# Substitution by substitution: a minibinder for carbon monoxide dehydrogenase

An arginine, long and positively charged, sits on a helix of our target, bacterial carbon monoxide dehydrogenase. Its neighbors include a phenylalanine, an isoleucine and a loop with a glycine–proline pair. Here we compare variants of a 94-residue helical minibinder against that surface. None of them has been made or tested, so every structure and outcome is computed rather than measured.

Target sequence: MIIEGKFNIKDVPIQKVWDTMLKADTLAAVVPGAEKIVAVDDKTYDCLVKQSVGPISVKLQFQMVLTEKRPPNYIKAEGKGEALGKMGTFNVVLEVNMKEVTPKDIEVSYVTDANIVGKLATFGERIMRAKAKTIGEEITKNLQAKLSAAK

Starting binder: DRRIEIIREIIADLEILLKRPLTKEEQEKLLNKFDEVISITKDEKTLLHISEAKGMTAFLFADPEEDTEELVKYVVRYVIKELKKAIAQIRRNN

Predicted complex (target, then binder):
């Protein structure tokens, strides 16, 4: 399942966006439902994230590994994990591209390829895609707020 | 409206689930009704309500032995509410 999106970060230079977005404490603050995001090393994050679909609440336990970085424009990450309570397993490949529209107007685009197996997959692609888009919108809002506050 | 007719049939089948589990044959027929109404629905807002209802219903069928009676009732009532929103959306569009 492929999910993609674009958003803009305003009033922040690209190097600051790059430096800030890779910090584990930034990710813990901007990822909705993040209960724990810890950098294991300079490429790897252990993550625990709570999400819900309607009345169903799930905890996602996974590791994200940064497999390629081309500062300040490009990140590739791969993730594997499970939805706790025997709700399924998943893997994801994420690509993020950043470019300057102006020196302080940064376009961020992402492509996510996600595979979901087990009971969680029964929600189907339409619902999972809608949930993923909502999460992306929340990350965008929280990241902009974080970057604006750090000026 | 054929979509509203199918949705009402789905609601009636879900109300049975409040009283007893469905057989595998009954589950398949119910999911087929979801697929039928999805196939003839073009409005994205309506499709989202119906698709959420289908996904939650399929969730209950995937591993029924781990679902408590309370969870089943809660999810079924949520699904019926979503289907009523779909009917309301269809009526607003007509």
């Amino acid at each position: 399942m492929i999910i993609e999106g674009k958003f803009n970060i305003k009033d922040v230079p690209i190097q600051k966006v790059w430096d800030t977005m890779l910090k584990a404490d930034t990710l813990a603050a901007v990822v909705p439902g993040a209960e724990k995001i810890v950098a294991v090393d300079d490429k790897t994050y252990d993550c625990l994230v709570k999400q819900s679909v309607g009345p169903i609440s799930v905890k996602l336990q996974f590791q994200m590994v940064l497999t390629e970085k081309r500062p300040p424009n490009y990140i590739k990450a791969e993730g594997k994990g499970e939805a706790l309570g025997k709700m399924g397993t998943f893997n994801v490949v994420l690509e993020v591209n950043m470019k300057e529209v102006t020196p302080k107007d940064i376009e961020v685009s992402y492509v996510t390829d996600a595979n979901i197996v087990g009971k969680l997959a029964t929600f189907g692609e339409r619902i999972m895609r809608a949930k993923a888009k909502t999460i992306g919108e929340e990350i965008t809002k929280n990241l902009q707020a974080k970057l604006s506050a750090a000026k | 409206d054929r979509r509203i007719e199918i949705i009402r049939e789905i609601i009636a089948d879900l109300e049975i689930l409040l009283k007893r589990p469905l057989t595998k044959e009954e589950q398949e027929k119910l999911l087929n009704k979801f697929d039928e109404v999805i196939s003839i629905t073009k409005d994205e807002k309506t499709l989202l309500h119906i698709s959420e209802a289908k996904g939650m219903t399929a969730f209950l069928f995937a591993d029924p032995e781990e679902d408590t009676e309370e969870l089943v009732k809660y999810v079924v009532r949520y699904v019926i509410k979503e289907l009523k929103k779909a009917i309301a959306q269809i009526r607003r569009n007509n």

Each design makes one substitution in the reference, the best binder so far, which is initially the starting sequence.

## Design 1: p.Phe59Tyr

The binder's Phe59, in helix 3, gains a hydroxyl. It has no assignable partners, because the starting binder cannot be placed reliably on the target. The p.Phe59Tyr variant brings no predicted gain or loss, and Phe59 stays. Its placement is also uncertain, so contacts offer no explanation.

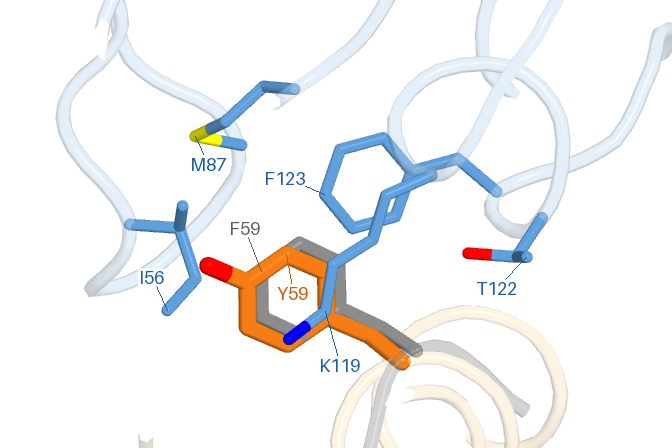
The p.Phe59Tyr substitution, with the old side chain in gray, the new one in orange, and target Ile56, Met87, Lys119, Thr122 and Phe123 in blue. In every panel, a dashed line is a polar contact in that particular model; the description keeps to bonds found in a majority of the models.

## Design 2: p.Glu52Leu

Leucine replaces the binder's Glu52, another helix 3 residue without assignable contacts. The change seems to help predicted binding greatly, and this design becomes the reference. The binder now takes a defined position, with Leu52 against target Ile127. A hydrocarbon side chain probably suits this greasy patch far better than a carboxylate, which is costly to take out of water.

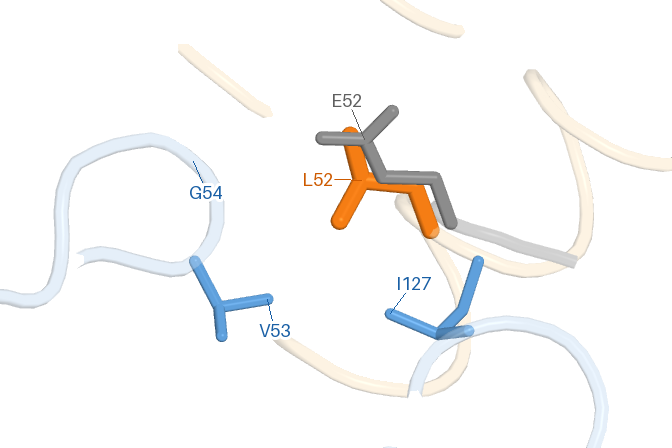
The p.Glu52Leu substitution with target Val53, Gly54 and Ile127.

## Design 3: p.Leu47Lys

The binder's Leu47, in helix 3, rests against target Arg126 and here becomes lysine. Taken on its own, the substitution appears to disfavor binding in the model, so Leu47 stays. Lysine still touches Arg126, but it brings two positive charges close together, and their repulsion is the likely cost.

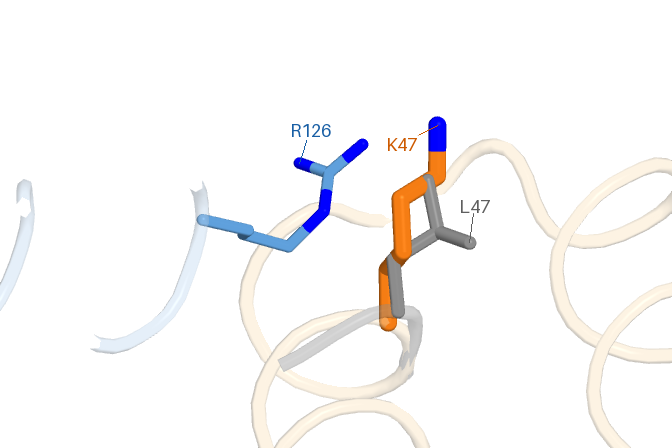
The p.Leu47Lys substitution with target Arg126.

## Design 4: p.Tyr78Phe

In helix 4, the binder's Tyr78 lies against target Gly54 and Pro55. With phenylalanine there, the predicted interface is about as good as the reference's, and Tyr78 remains. The ring covers the same two loop residues, suggesting that the hydroxyl adds little.

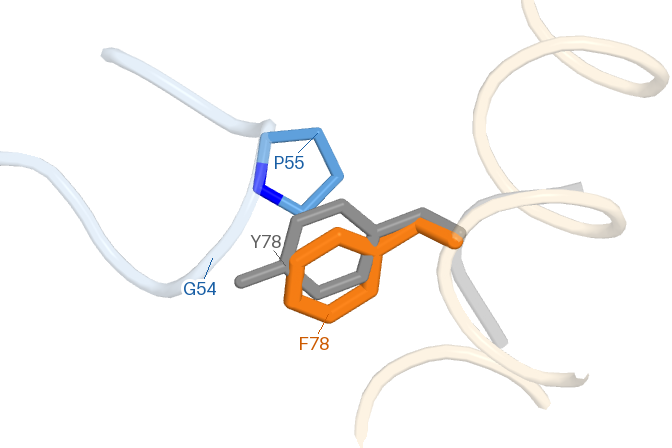
The p.Tyr78Phe substitution with target Gly54 and Pro55.

## Design 5: p.Glu44Arg

The binder's Glu44, in helix 3, forms a salt bridge with target Arg126. If arginine is introduced here, binding is expected to weaken, so Glu44 is kept. Arg44 finds no lasting partner on the target, and losing the charge pair probably explains the decline.

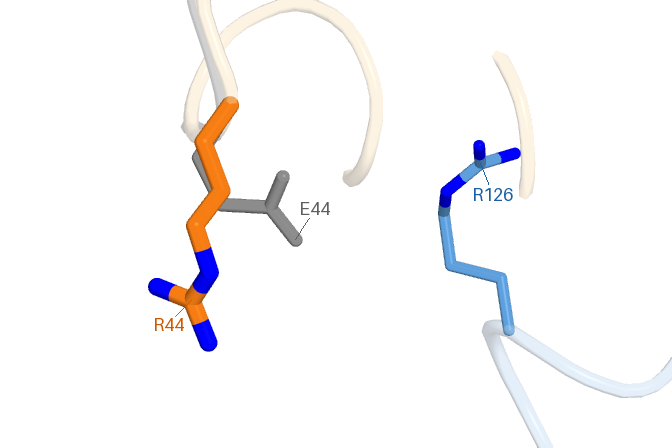
The p.Glu44Arg substitution with target Arg126.

## Design 6: p.Glu66Asp

Glu66, in a binder loop, only grazes target Lys86 and Lys119. The variant with the shorter aspartate shows neither gain nor loss in predicted binding and is set aside. Asp66 makes no persistent target contact, so those glancing touches were probably worth little.

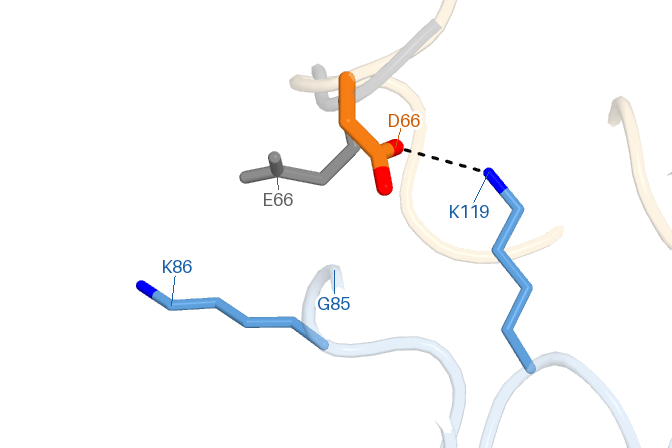
The p.Glu66Asp substitution with target Gly85, Lys86 and Lys119.

## Design 7: p.Arg77Lys

Lysine replaces the binder's Arg77, a helix 4 residue with no stable hold on the target. The change seems to do nothing for predicted binding, and the reference stands. Lys77 does not engage the target either, as one might expect of a like-for-like swap away from the interface.

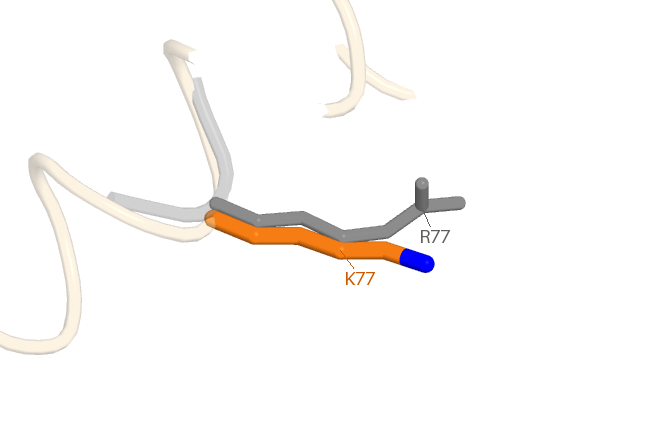
The p.Arg77Lys substitution, with no target residue near enough to draw.

## Design 8: p.Phe59Glu

In the reference, the binder's Phe59 nestles among target Ile56, Met87, Lys119 and Phe123, with a backbone hydrogen bond to Thr122. Taken on its own, a glutamate here appears to disfavor modelled binding severely, and Phe59 stays. The binder no longer has a reliable position on the target. Trading a large ring for a charge in this mostly nonpolar pocket probably removes an anchor.

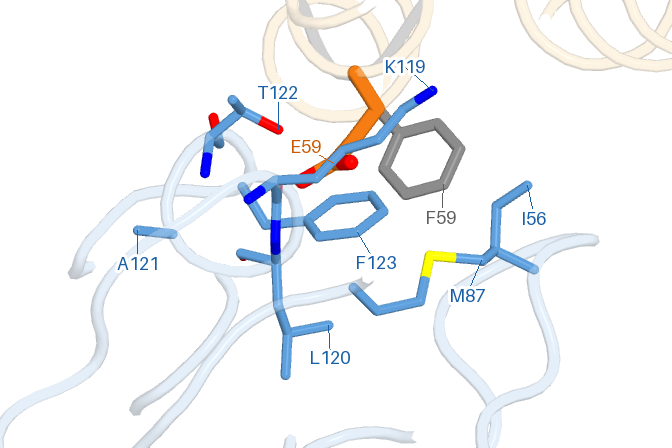
The p.Phe59Glu variant laid onto the reference's pose, with target Ile56, Met87, Lys119, Leu120, Ala121, Thr122 and Phe123.

## Design 9: p.Glu44Phe

The binder's Glu44, the salt-bridge partner of target Arg126, now becomes phenylalanine. The computed interface is likely worse than the reference's, and the substitution is dropped. Like arginine, the ring makes no sustained target contact. Since a neutral and a positive replacement both fall short, the negative charge itself seems to matter.

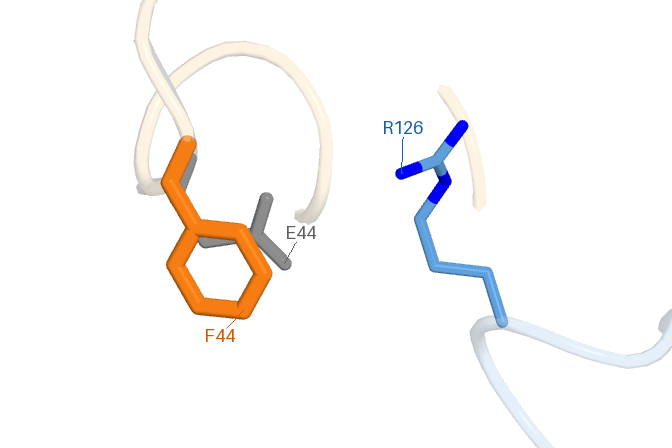
The p.Glu44Phe substitution with target Arg126.

## Design 10: p.Ala62Val

Ala62, in the binder loop after helix 3, makes a backbone hydrogen bond to target Lys119. If valine is introduced, binding is predicted to improve, and this design becomes the reference. Val62 keeps the bond and adds packing against target Lys119 and Thr122, the likely source of the gain. Nearby, a backbone hydrogen bond to Lys119 shifts from the binder's Asp63 to its Phe59.

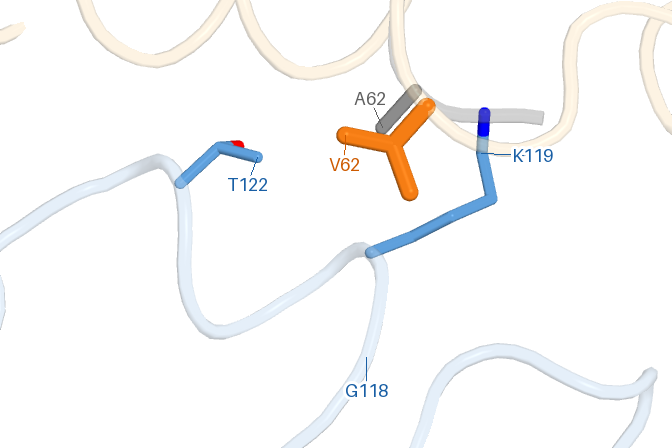
The p.Ala62Val substitution with target Gly118, Lys119 and Thr122.

## Design 11: p.Met56Leu

The binder's Met56, in helix 3, touches target Pro55, Ile56 and Phe123. The leucine variant is a keeper: it is predicted to bind better and takes over as the reference. Leu56 holds Pro55 and Phe123 but loses target Ile56, so the contacts alone do not explain the gain. Perhaps the less flexible leucine gives up less freedom on binding.

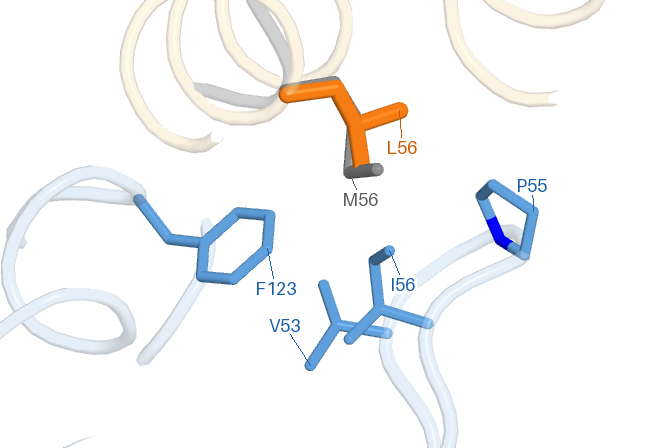
The p.Met56Leu substitution with target Val53, Pro55, Ile56 and Phe123.

## Design 12: p.Leu56Pro

Proline replaces the binder's Leu56, which sits against target Pro55 and Phe123. The change seems to hurt predicted binding badly, so Leu56 stays. Proline reaches the same partners, but binder Leu52 loses target Phe123, and binder Gly55 loses its backbone hydrogen bond to target Thr122. Lacking an amide hydrogen, proline probably distorts helix 3 and displaces its neighbors.

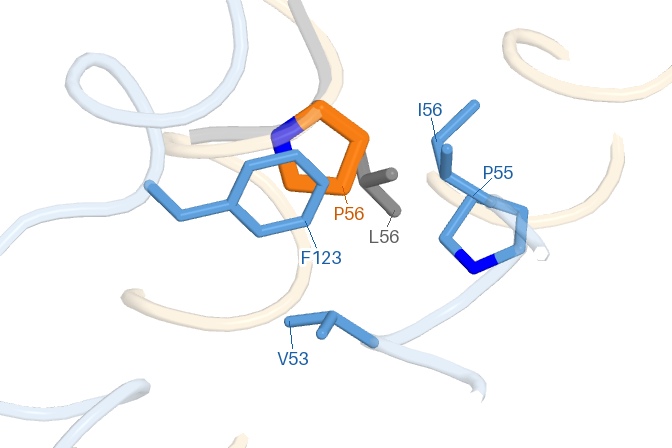
The p.Leu56Pro substitution with target Val53, Pro55, Ile56 and Phe123.

## Design 13: p.Val62Tyr

The binder's Val62 leans on target Lys119 and makes a backbone hydrogen bond to it. Taken on its own, tyrosine here appears neutral for predicted binding, and Val62 remains. The ring spreads over target Gly118, Lys119 and Thr122, while backbone hydrogen bonds are lost at binder positions 55, 59 and 62. The broader packing may simply offset those losses.

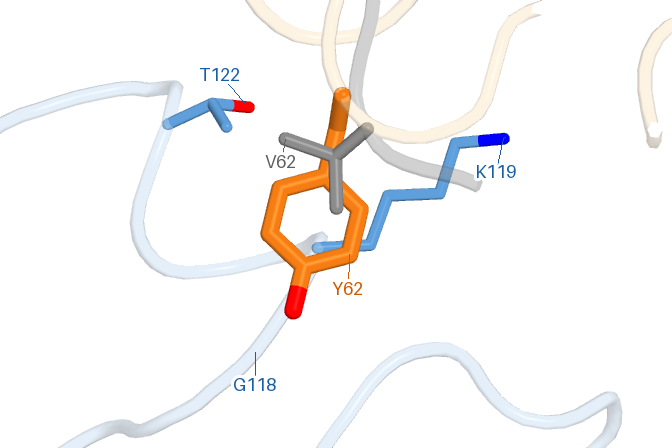
The p.Val62Tyr substitution with target Gly118, Lys119 and Thr122.

## Design 14: p.Leu52Met

The binder's Leu52, by now touching both Phe123 and Ile127 of the target, becomes methionine. The modelled interface is likely on a par with the reference's, so Leu52 is retained. Met52 keeps both partners and extends to target Val53 and Gly54. Either long nonpolar side chain seems to fill this space adequately.

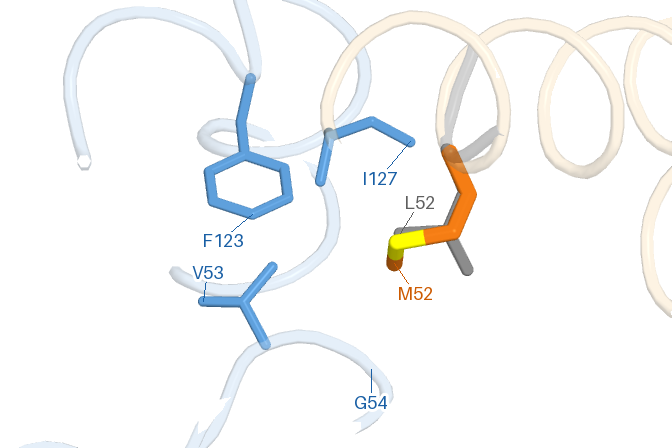
The p.Leu52Met substitution with target Val53, Gly54, Phe123 and Ile127.

## Design 15: p.Leu52Val

Binder Leu52 again starts out against target Phe123 and Ile127. If valine takes its place, binding is expected to weaken sharply, and the reference is unchanged. Val52 reaches only Ile127, binder Ser51 slips off that same residue, and binder Gly55 loses its hydrogen bond to target Thr122. Valine is probably too short, and its branching next to the backbone is less suited to a helix.

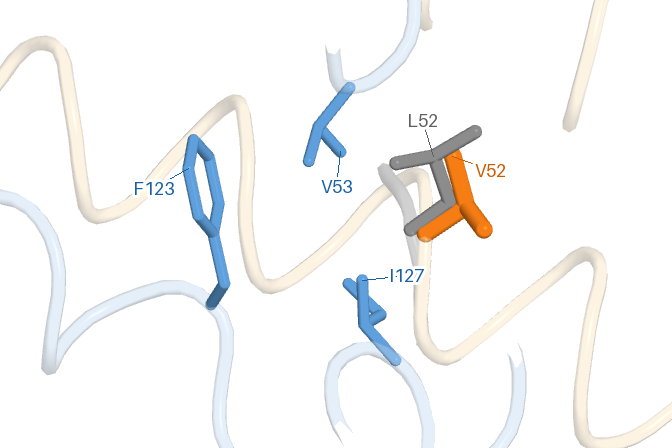
The p.Leu52Val substitution with target Val53, Phe123 and Ile127.

## Design 16: p.Ser51Tyr

The binder's Ser51, in helix 3, hydrogen-bonds to target Arg126 and touches Ile127. The tyrosine variant is one to drop, with weaker predicted binding. Tyr51 contacts both residues but loses the hydrogen bond, and binder Leu47 parts from Arg126. The bulky ring probably disturbs the arrangement around the arginine.

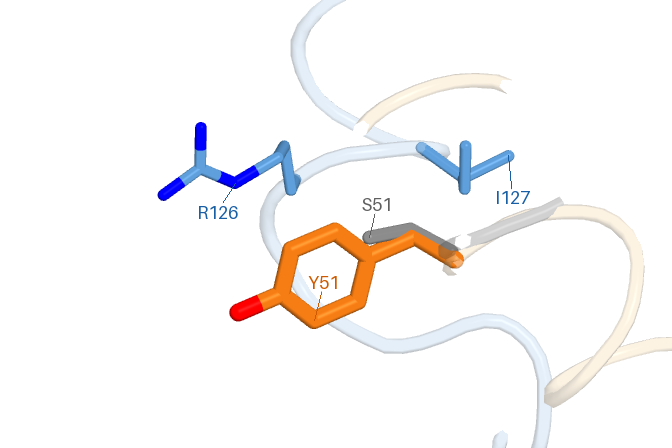
The p.Ser51Tyr substitution with target Arg126 and Ile127.

## Design 17: p.Leu60Val

Valine replaces the binder's Leu60, a helix 3 residue that just brushes target Lys119. The change seems to make no difference to predicted binding, and Leu60 stays. Valine's contact is equally faint, suggesting that this position contributes little.

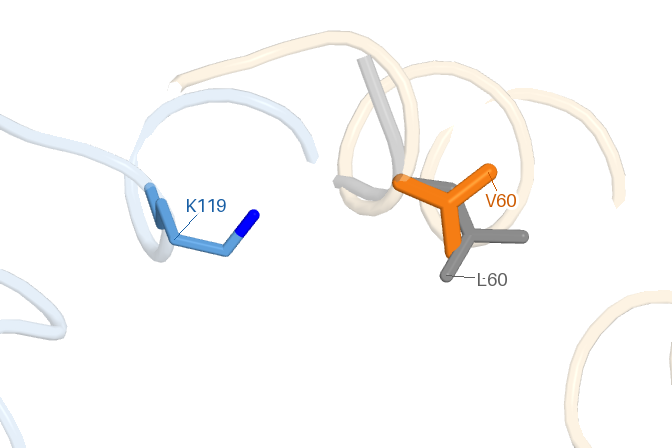
The p.Leu60Val substitution with target Lys119.

## What the predictions favor

The best design overall is design 11, which carries p.Glu52Leu/p.Met56Leu/p.Ala62Val. It has a confidently modelled interface and is predicted to bind far better than the starting binder.

Final binder: DRRIEIIREIIADLEILLKRPLTKEEQEKLLNKFDEVISITKDEKTLLHISLAKGLTAFLFVDPEEDTEELVKYVVRYVIKELKKAIAQIRRNN

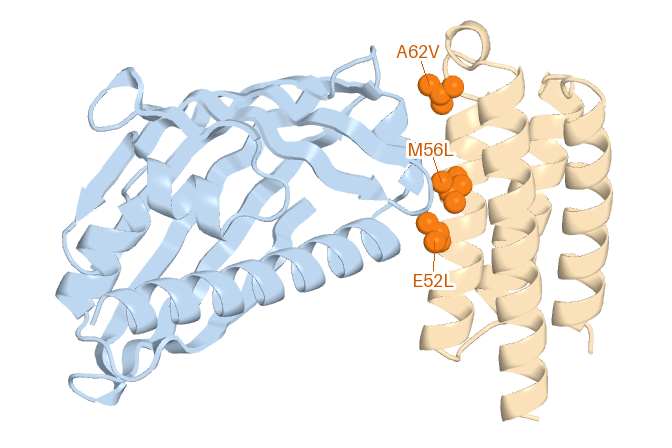
The whole final complex, with the target in pale blue, the binder in pale orange, and the side chains of p.Glu52Leu/p.Met56Leu/p.Ala62Val as orange spheres.

The predictions favor a nonpolar face on the binder's helix 3. Position 52 needs the reach of leucine or methionine to cover target Phe123 and Ile127. Position 56 does best with leucine, of the residues tried, against target Pro55 and Phe123. The ring of binder Phe59 occupies the pocket of target Ile56, Met87, Lys119 and Phe123.

Around that core, target Arg126 is best served by an acid at binder position 44, leucine at 47 and a small hydrogen-bonding side chain at 51. Target Lys119 favors more bulk than alanine at binder position 62, and it also forms a salt bridge with binder Asp67, which was never varied. The binder's Tyr74 and Tyr78 rest on target Pro55, with phenylalanine doing about as well at 78.

The predictions argue against glutamate at binder positions 52 and 59, valine at 52, proline at 56, a bulky ring at 51, lysine at 47 and removal of the acid at 44. Conservative swaps at the peripheral positions 60, 66 and 77 are expected to change little.